# Minibinder design against a talin 1-like rod-segment protein

The target was a talin 1-like rod-segment domain-containing protein from Alphaproteobacteria, possibly a single domain of it. Its site was largely helical, with hydrophobic side chains flanked by charged ones.

Target sequence: MSQLIKLEKRFEKALEKLELALSKNNLKEDAKNSKKKEAIVKGIHHNIDDLLVKIEYLEKAATNDANEIDKLVRKLKEIFELEDD

Starting binder, 63 residues with two helices: SKEGVIEILKIILELLELMIEIIDEMLKNPNGSEGVRARLRRKKSIDKEDAQSVRDLIEELSN

Computed backbone of the complex, before any changes:
């Protein structure tokens, strides 16, 4: 239990680092503008615009993972409390 | 910038690796339902694949 809490805190800190890095590099604004212009060449070369789309996808996947883990942790605590006398 | 993208990918890799550790810790608890445990194992497999994809991307950009 205490290891899970430590890991969740480390995960939350890493999410904060990600949000700061995205803000520092203006990736949300760059992704909108670049996505519009670079959609045609996306399949030819790896470029920053294509990578920004992949980064946004991976960030959403990590956020969804965190939400699912929160739900599972709550369910496990409920089950664990019922069995813990 | 390229350096900024690499920095962000490294943080995403850290997030994926932490998620895998969290799932492993949750799987140590035997009281979860088999459905929940199956979902956790599948999620771990997906996160491992995603982590490998991110590692490959970092290497590609670093060369």
């Amino acid at each position: 239990m205490s290891q899970l809490i430590k890991l969740e805190k480390r995960f939350e800190k890493a999410l904060e680092k990600l949000e700061l890095a995205l803000s520092k590099n203006n990736l949300k604004e760059d992704a909108k503008n670049s996505k519009k212009k670079e959609a045609i060449v996306k399949g030819i070369h790896h470029n920053i615009d294509d990578l920004l789309v992949k980064i946004e996808y991976l960030e959403k996947a990590a956020t969804n993972d965190a939400n699912e883990i929160d739900k599972l942790v709550r369910k496990l605590k409920e089950i664990f409390e019922l069995e813990d006398d | 910038s390229k350096e900024g993208v690499i920095e962000i990918l490294k943080i995403i890799l850290e997030l994926l690796e932490l998620m895998i550790e969290i799932i492993d810790e949750m799987l140590k608890n035997p009281n979860g339902s088999e459905g929940v445990r199956a979902r956790l194992r599948r999620k771990k497999s997906i996160d491992k694949e995603d982590a490998q994809s991110v590692r490959d991307l970092i290497e590609e950009l670093s060369n």

All structures and binding outcomes described here came from computation rather than measurement. Each design was made from the incumbent, the best binder up to that point. Numbered residues belong to the binder unless marked as the target's.

## Design 1: Ile11 to Leu, Ile22 to Glu, Lys43 to Glu, Asp50 to Gly

These changes were predicted to be severely damaging, and no reliable binding arrangement emerged. Ile22 had rested against target Leu7, Phe11 and Ile69, while Lys43 had formed a salt bridge with target Asp65. Burying one glutamate and placing another beside an acid could both have hurt.

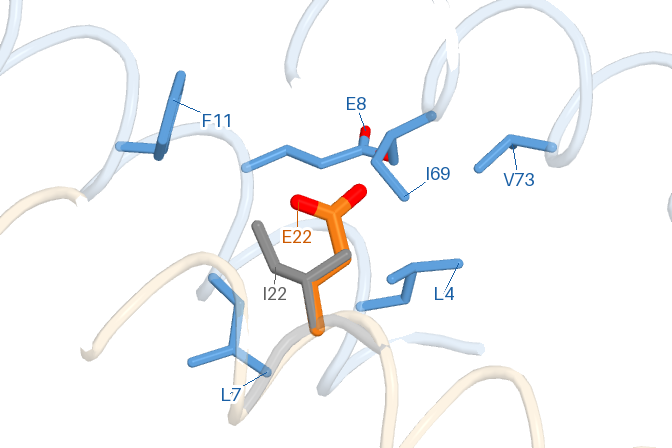
Ile22 to Glu overlaid on the earlier pose near target Leu7, Phe11 and Ile69, with the old side chain gray, the new orange and target residues blue. Here and below, any dashes link polar atoms that lie close in one sampled model; some don't hold up in repeat predictions, and the text doesn't count them.

## Design 2: Leu15 to Val, Leu18 to Val, Met19 to Arg, Glu60 to Gln

The predicted effect was very damaging, leaving the binder's placement uncertain. Leu15, Leu18 and Met19 had all contacted target Phe11. Shortening two and charging the third probably spoiled the hydrophobic cover around that ring.

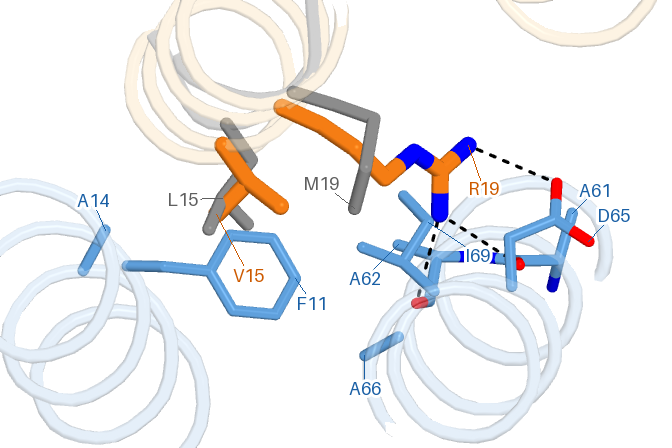
Met19 to Arg and Leu15 to Val, with target Phe11, Ala14 and Asp65.

## Design 3: Leu15 to Phe, Glu60 to Thr

This pair was predicted to be strongly damaging and gave no dependable pose. Leu15 had fitted among target Phe11, Ala14, Leu15 and Leu18, where a rigid aromatic ring may have been too bulky. Glu60 had lacked a steady contact.

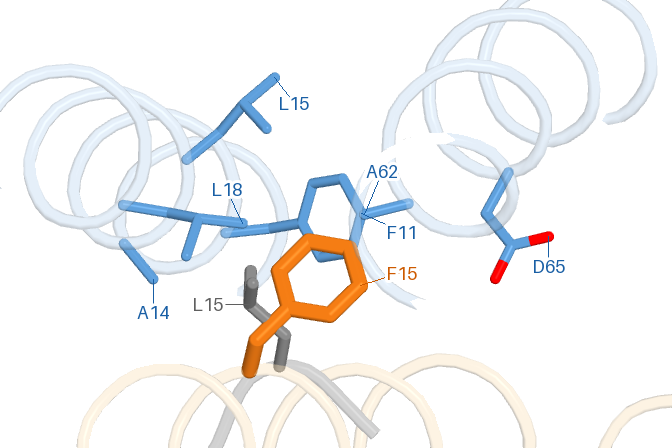
Leu15 to Phe, with target Phe11, Ala14, Leu15 and Leu18.

## Design 4: Leu9 to Phe, Leu15 to Phe

The two phenylalanines were predicted to be damaging, again without a settled pose. Leu9 had lain against target Ile55. Crowding at position 15 remained a plausible cause, although neither change was tested alone.

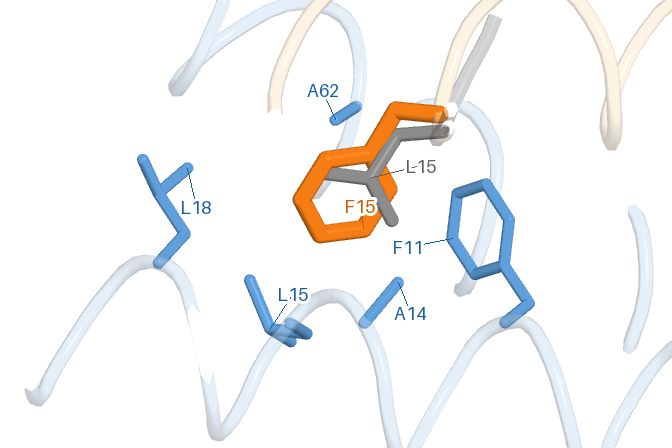
Leu15 to Phe, with target Phe11, Leu18 and Ala62.

## Design 5: Gly4 to Leu, Leu9 to Phe

Enlarging both residues was predicted to be severely damaging. Gly4 had only grazed target Asn25, and Leu9 had met target Ile55. Extra bulk may have kept the first helix from seating, but no trustworthy pose was available to show this.

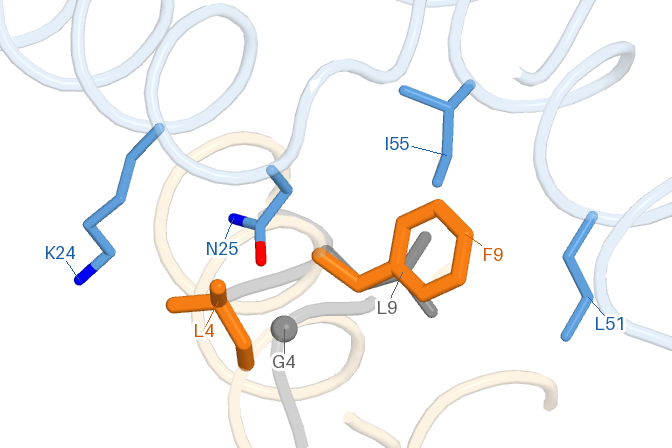
Leu9 to Phe and Gly4 to Leu overlaid on the earlier pose, with target Asn25 and Ile55.

## Design 6: Ile22 to Val, Glu60 to Lys

These changes were predicted to be very damaging, and the binder could not be placed reliably. Valine may have underfilled the space by target Leu7, Phe11 and Ile69, though the charge reversal at position 60 could also have mattered.

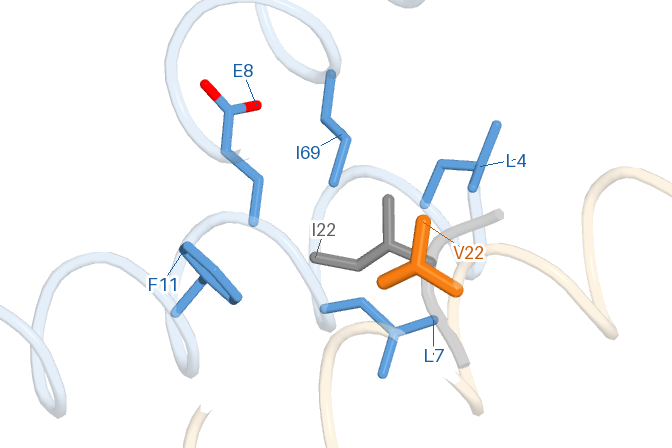
Ile22 to Val, with target Leu7, Phe11 and Ile69.

## Design 7: Val5 to Gln, Met19 to Ala

A damaging effect was predicted, so the starting binder remained the incumbent. In a shifted pose, Gln5 lost valine's contact with target Leu51, and Ala19 scarcely reached target Phe11. Ile12, Ile22 and Met26 also lost contacts, suggesting looser packing along the helix.

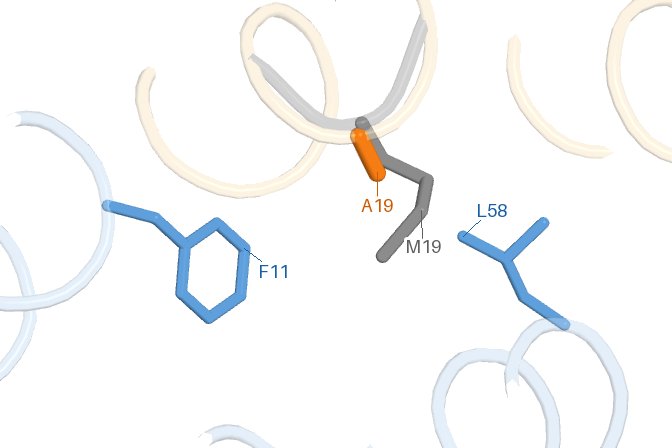
Met19 to Ala near target Phe11 and Leu58, with the old binder overlaid on the new pose.

## Design 8: Val5 to Glu, Val36 to Met

This pair was predicted to be advantageous and became the incumbent. The pose shifted, moving position 5 from target Leu51 to target Ile40 and Ile44, although near the like charge of target Asp30. Met36 reached target Ala61, whereas valine had had no steady partner.

Met19, Lys43 and Asp47 now met target Lys54, the last through a salt bridge, while Ile12 left target Leu18 and Leu58. The longer side chains may together have favored this new alignment.

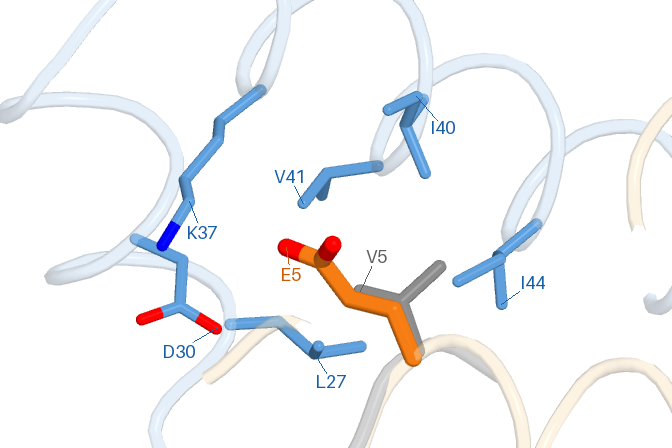
Val5 to Glu near target Asp30, Ile40 and Ile44, with the old binder overlaid on the new pose.

## Design 9: Arg42 to Ala, Asp47 to Asn

Removing both charges was predicted to be tolerated, with no real gain, and the incumbent stayed. Asn47 replaced the salt bridge to target Lys54 with a hydrogen bond, perhaps an adequate substitute. Position 42 had no steady contact in either form.

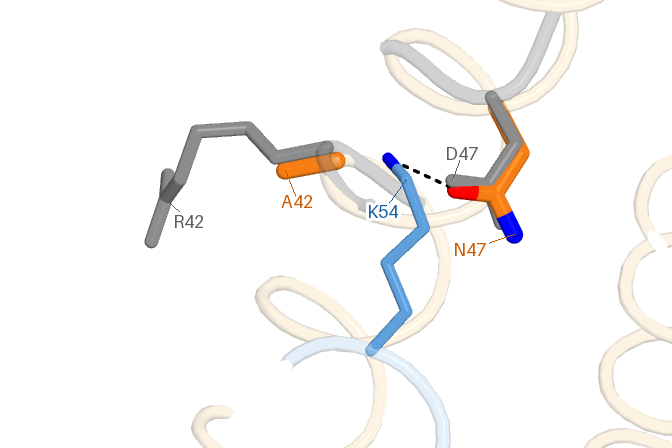
Asp47 to Asn and Arg42 to Ala, with target Lys54.

## Design 10: Leu16 to His, Leu61 to Val

Predicted to be advantageous, this pair was carried forward. Leu16 had contacted target Leu51 and Lys54; histidine kept the former and hydrogen-bonded to target Asn47. A polar ring plausibly suited this partly polar surface. Val61 retained leucine's contact with target Ile40, and nearby Glu60 gained a backbone hydrogen bond with target Lys36.

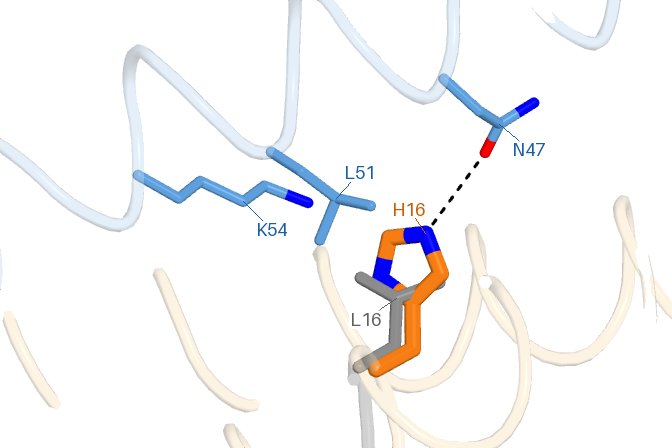
Leu16 to His, with target Asn47, Leu51 and Lys54.

## Design 11: Glu5 to Val, His16 to Leu, Ile22 to Met, Glu49 to Lys

This combination was predicted to be severely damaging. Val5 lost glutamate's contacts, which by then included a salt bridge to target Lys37, and Leu16 could not hydrogen-bond to target Asn47. These losses seemed likelier causes than Met22, which kept most of isoleucine's partners, or Lys49, which had none.

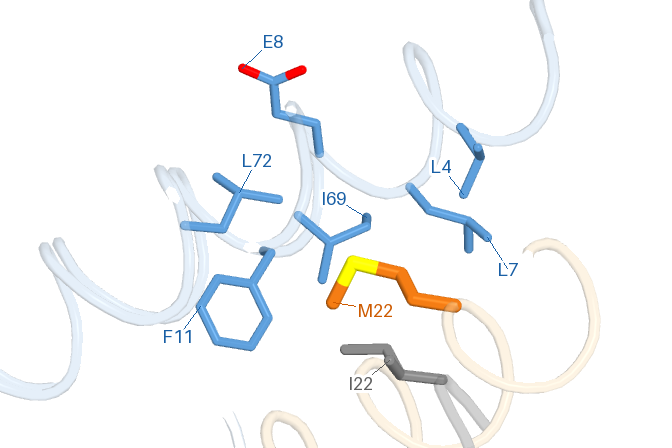
Ile22 to Met, with target Leu4, Leu7 and Phe11.

## Design 12: His16 to Arg, Glu21 to Pro, Met26 to Gln, Ile46 to His

The set was predicted to be tolerated, about level with the incumbent, and was not kept. Arg16 preserved the bond to target Asn47 and paired with target Asp50, but approached the positive target Lys54. Gln26 exchanged some packing for a hydrogen bond to the backbone of target Leu58. Pro21 still touched target Leu7, despite proline's tendency to disrupt helices. Gains and costs may have cancelled.

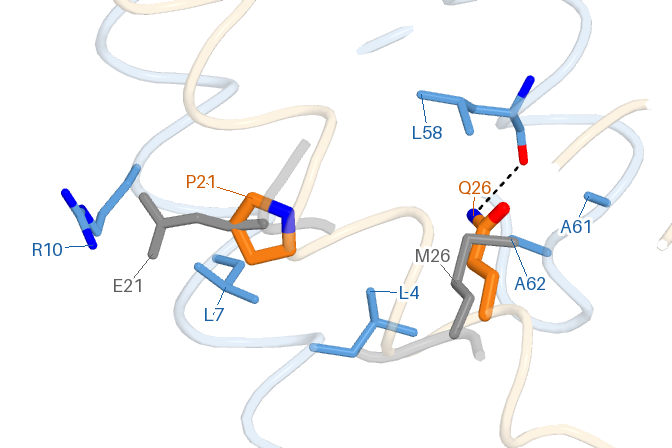
Met26 to Gln and Glu21 to Pro, with target Leu4, Leu7 and Leu58.

## Design 13: Ile8 to Ser, Asp50 to Ser

The two serines were predicted to be very damaging. Ile8 had nestled among target Ala21, Leu22, Asn25, Leu27 and Ile44, a mostly hydrophobic pocket that small, polar serine probably left unfilled. Ser50 gave up a salt bridge to target Lys54 for a hydrogen bond to target Asp50.

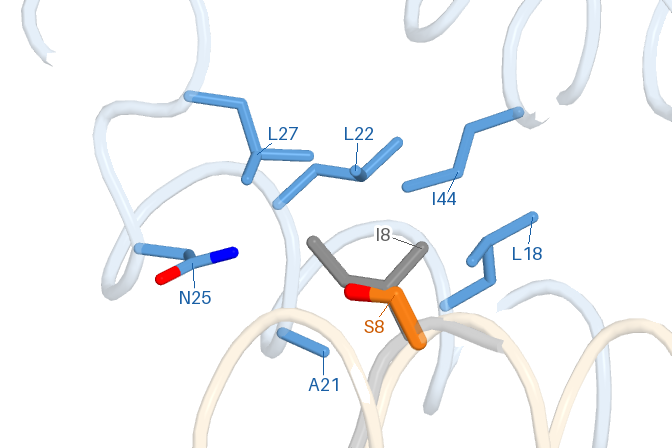
Ile8 to Ser, with target Ala21, Leu22, Leu27 and Ile44.

## Design 14: Gly4 to Asp, Glu25 to Leu

A strongly damaging effect was predicted. Local contacts did not explain it: Asp4 met target Asn25 more fully, and Leu25 added target Leu7. Elsewhere, Glu7, Met26 and Leu57 lost contacts, hinting at a poorer overall fit.

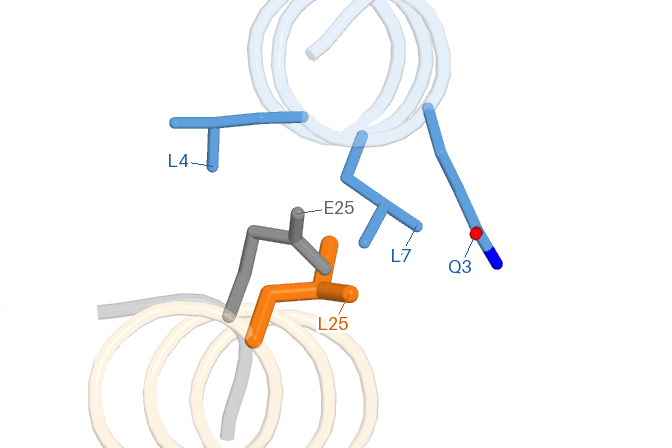
Glu25 to Leu near target Gln3, Leu4 and Leu7, with the old binder overlaid on the new pose.

## Design 15: Glu5 to Asp, Glu21 to Asp

Shortening both acids was predicted to be damaging. Asp5 kept the salt bridge to target Lys37 but no longer reached target Ile40, while Asp21 stayed on target Leu7. Lost reach and aspartate's weaker preference for helices were both possible causes.

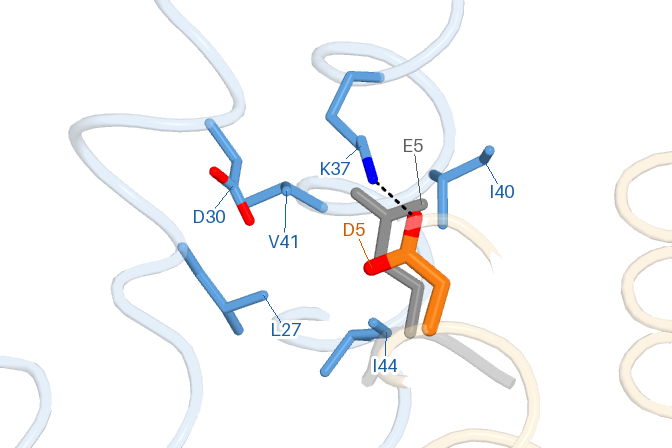
Glu5 to Asp, with target Asp30, Lys37 and Ile40.

## Design 16: Glu5 to Val, Lys43 to His

This pair was predicted to be severely damaging. Val5 lost target Lys37 and Ile40 and merely brushed target Ile55, again suggesting that valine was too short. Position 43 switched from target Tyr57 to target Glu68, which may also have contributed.

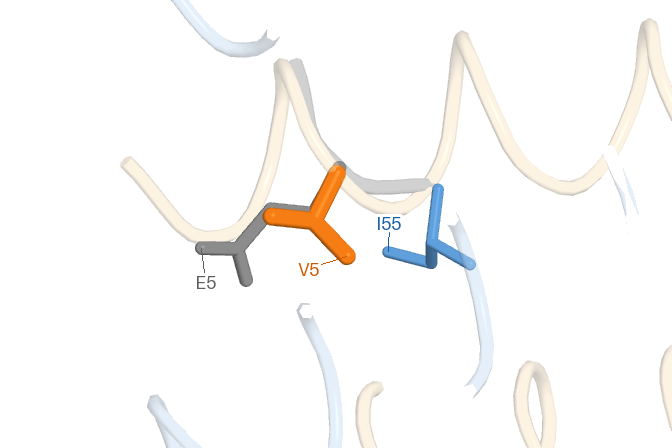
Glu5 to Val near target Ile55, with the old binder overlaid on the new pose.

## Design 17: Glu5 to Val, Met36 to Val

Restoring both valines was predicted to be very damaging. Val5 lost glutamate's partners, Val36 lost target Ala61, and Ile8, Leu9 and Ile12 all left target Ile44. Several starting contacts returned as the pose shifted, supporting the idea that one or both longer residues had maintained the newer alignment.

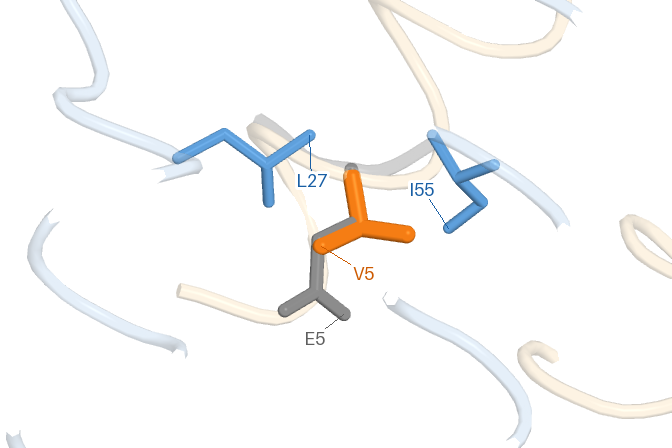
Glu5 to Val near target Leu27 and Ile55, with the old binder overlaid on the new pose.

## Design 18: Leu40 to His, Ile46 to Ala

These changes were predicted to be tolerated, making little difference, and were not retained. His40 turned a glancing contact with target Tyr57 into packing and a hydrogen bond, perhaps offset by losses at Ile8, Ile12 and Glu25. Position 46 remained at the fringe of target Lys54.

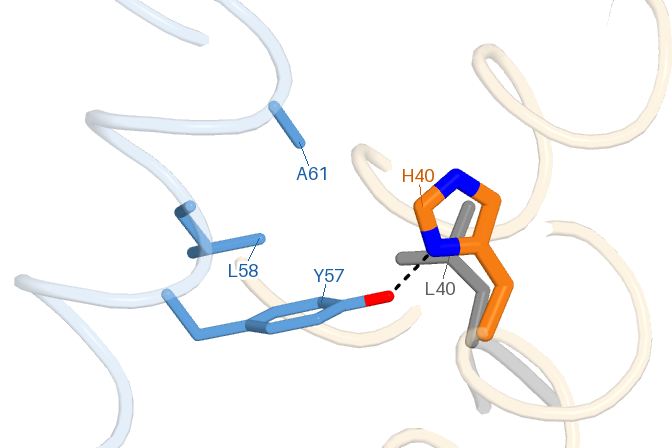
Leu40 to His, with target Tyr57, Leu58 and Ala61.

## Design 19: Glu5 to Met, Ile22 to Met, Arg39 to Ser, Leu57 to Met

Together these were predicted to be advantageous and gave a new incumbent. Met5 lost the salt bridge but lay against target Asp30, Lys37 and Ile40 without charge repulsion. Met22 kept isoleucine's partners and added target Leu58, Ser39 gained a hydrogen bond to target Tyr57, and Met57 added target Ile40. Broader packing probably helped, though no single change could be credited.

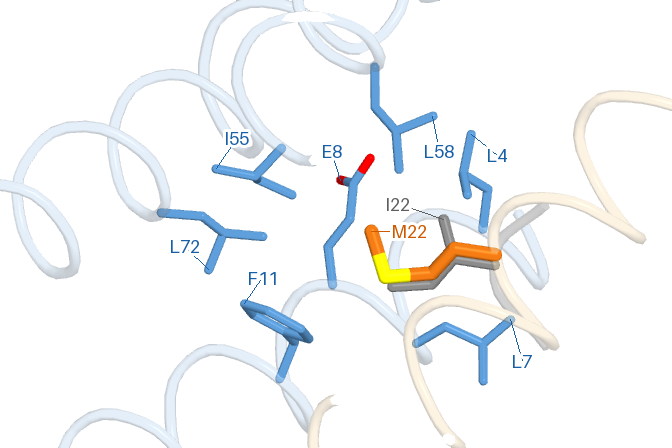
Ile22 to Met, with target Leu4, Leu7, Phe11 and Leu58.

## The resulting binder

Design 19 was the best overall, predicted to be far better than the start. It combined Met5, Met22, Ser39 and Met57 with Met36 from design 8 and His16 and Val61 from design 10.

Final sequence: SKEGMIEILKIILELHELMIEMIDEMLKNPNGSEGMRASLRRKKSIDKEDAQSVRDMIEEVSN

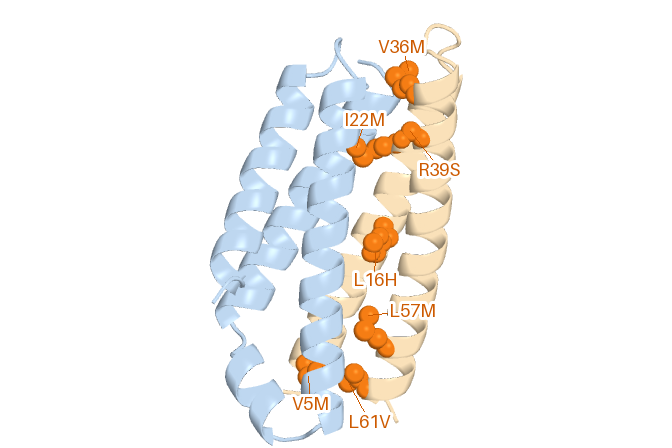
The final complex, with the target pale blue, the binder pale orange and side chains differing from the start as orange spheres.

## What this target wants from a binder

The predictions favored a long hydrophobic stripe on the first helix: Ile8 in the pocket by target Leu22 and Ile44, and Leu15, Leu18, Met19 and Ile22 or Met22 around target Phe11. Position 5 did best with a long side chain reaching target Ile40, either glutamate or methionine, accompanied by Met36 against target Ala61. Beside the stripe, the favored designs offered a hydrogen-bonding residue at position 16 for target Asn47, and an acid or amide at 47 for target Lys54.

Mostly on the evidence of combined changes, the predictions disfavored valine or aspartate at 5, larger replacements for Gly4, phenylalanine at 9 or 15, and shortened or charged residues at the stripe's core. Positions 40, 42 and 46, at or beyond the interface edge, appeared more forgiving.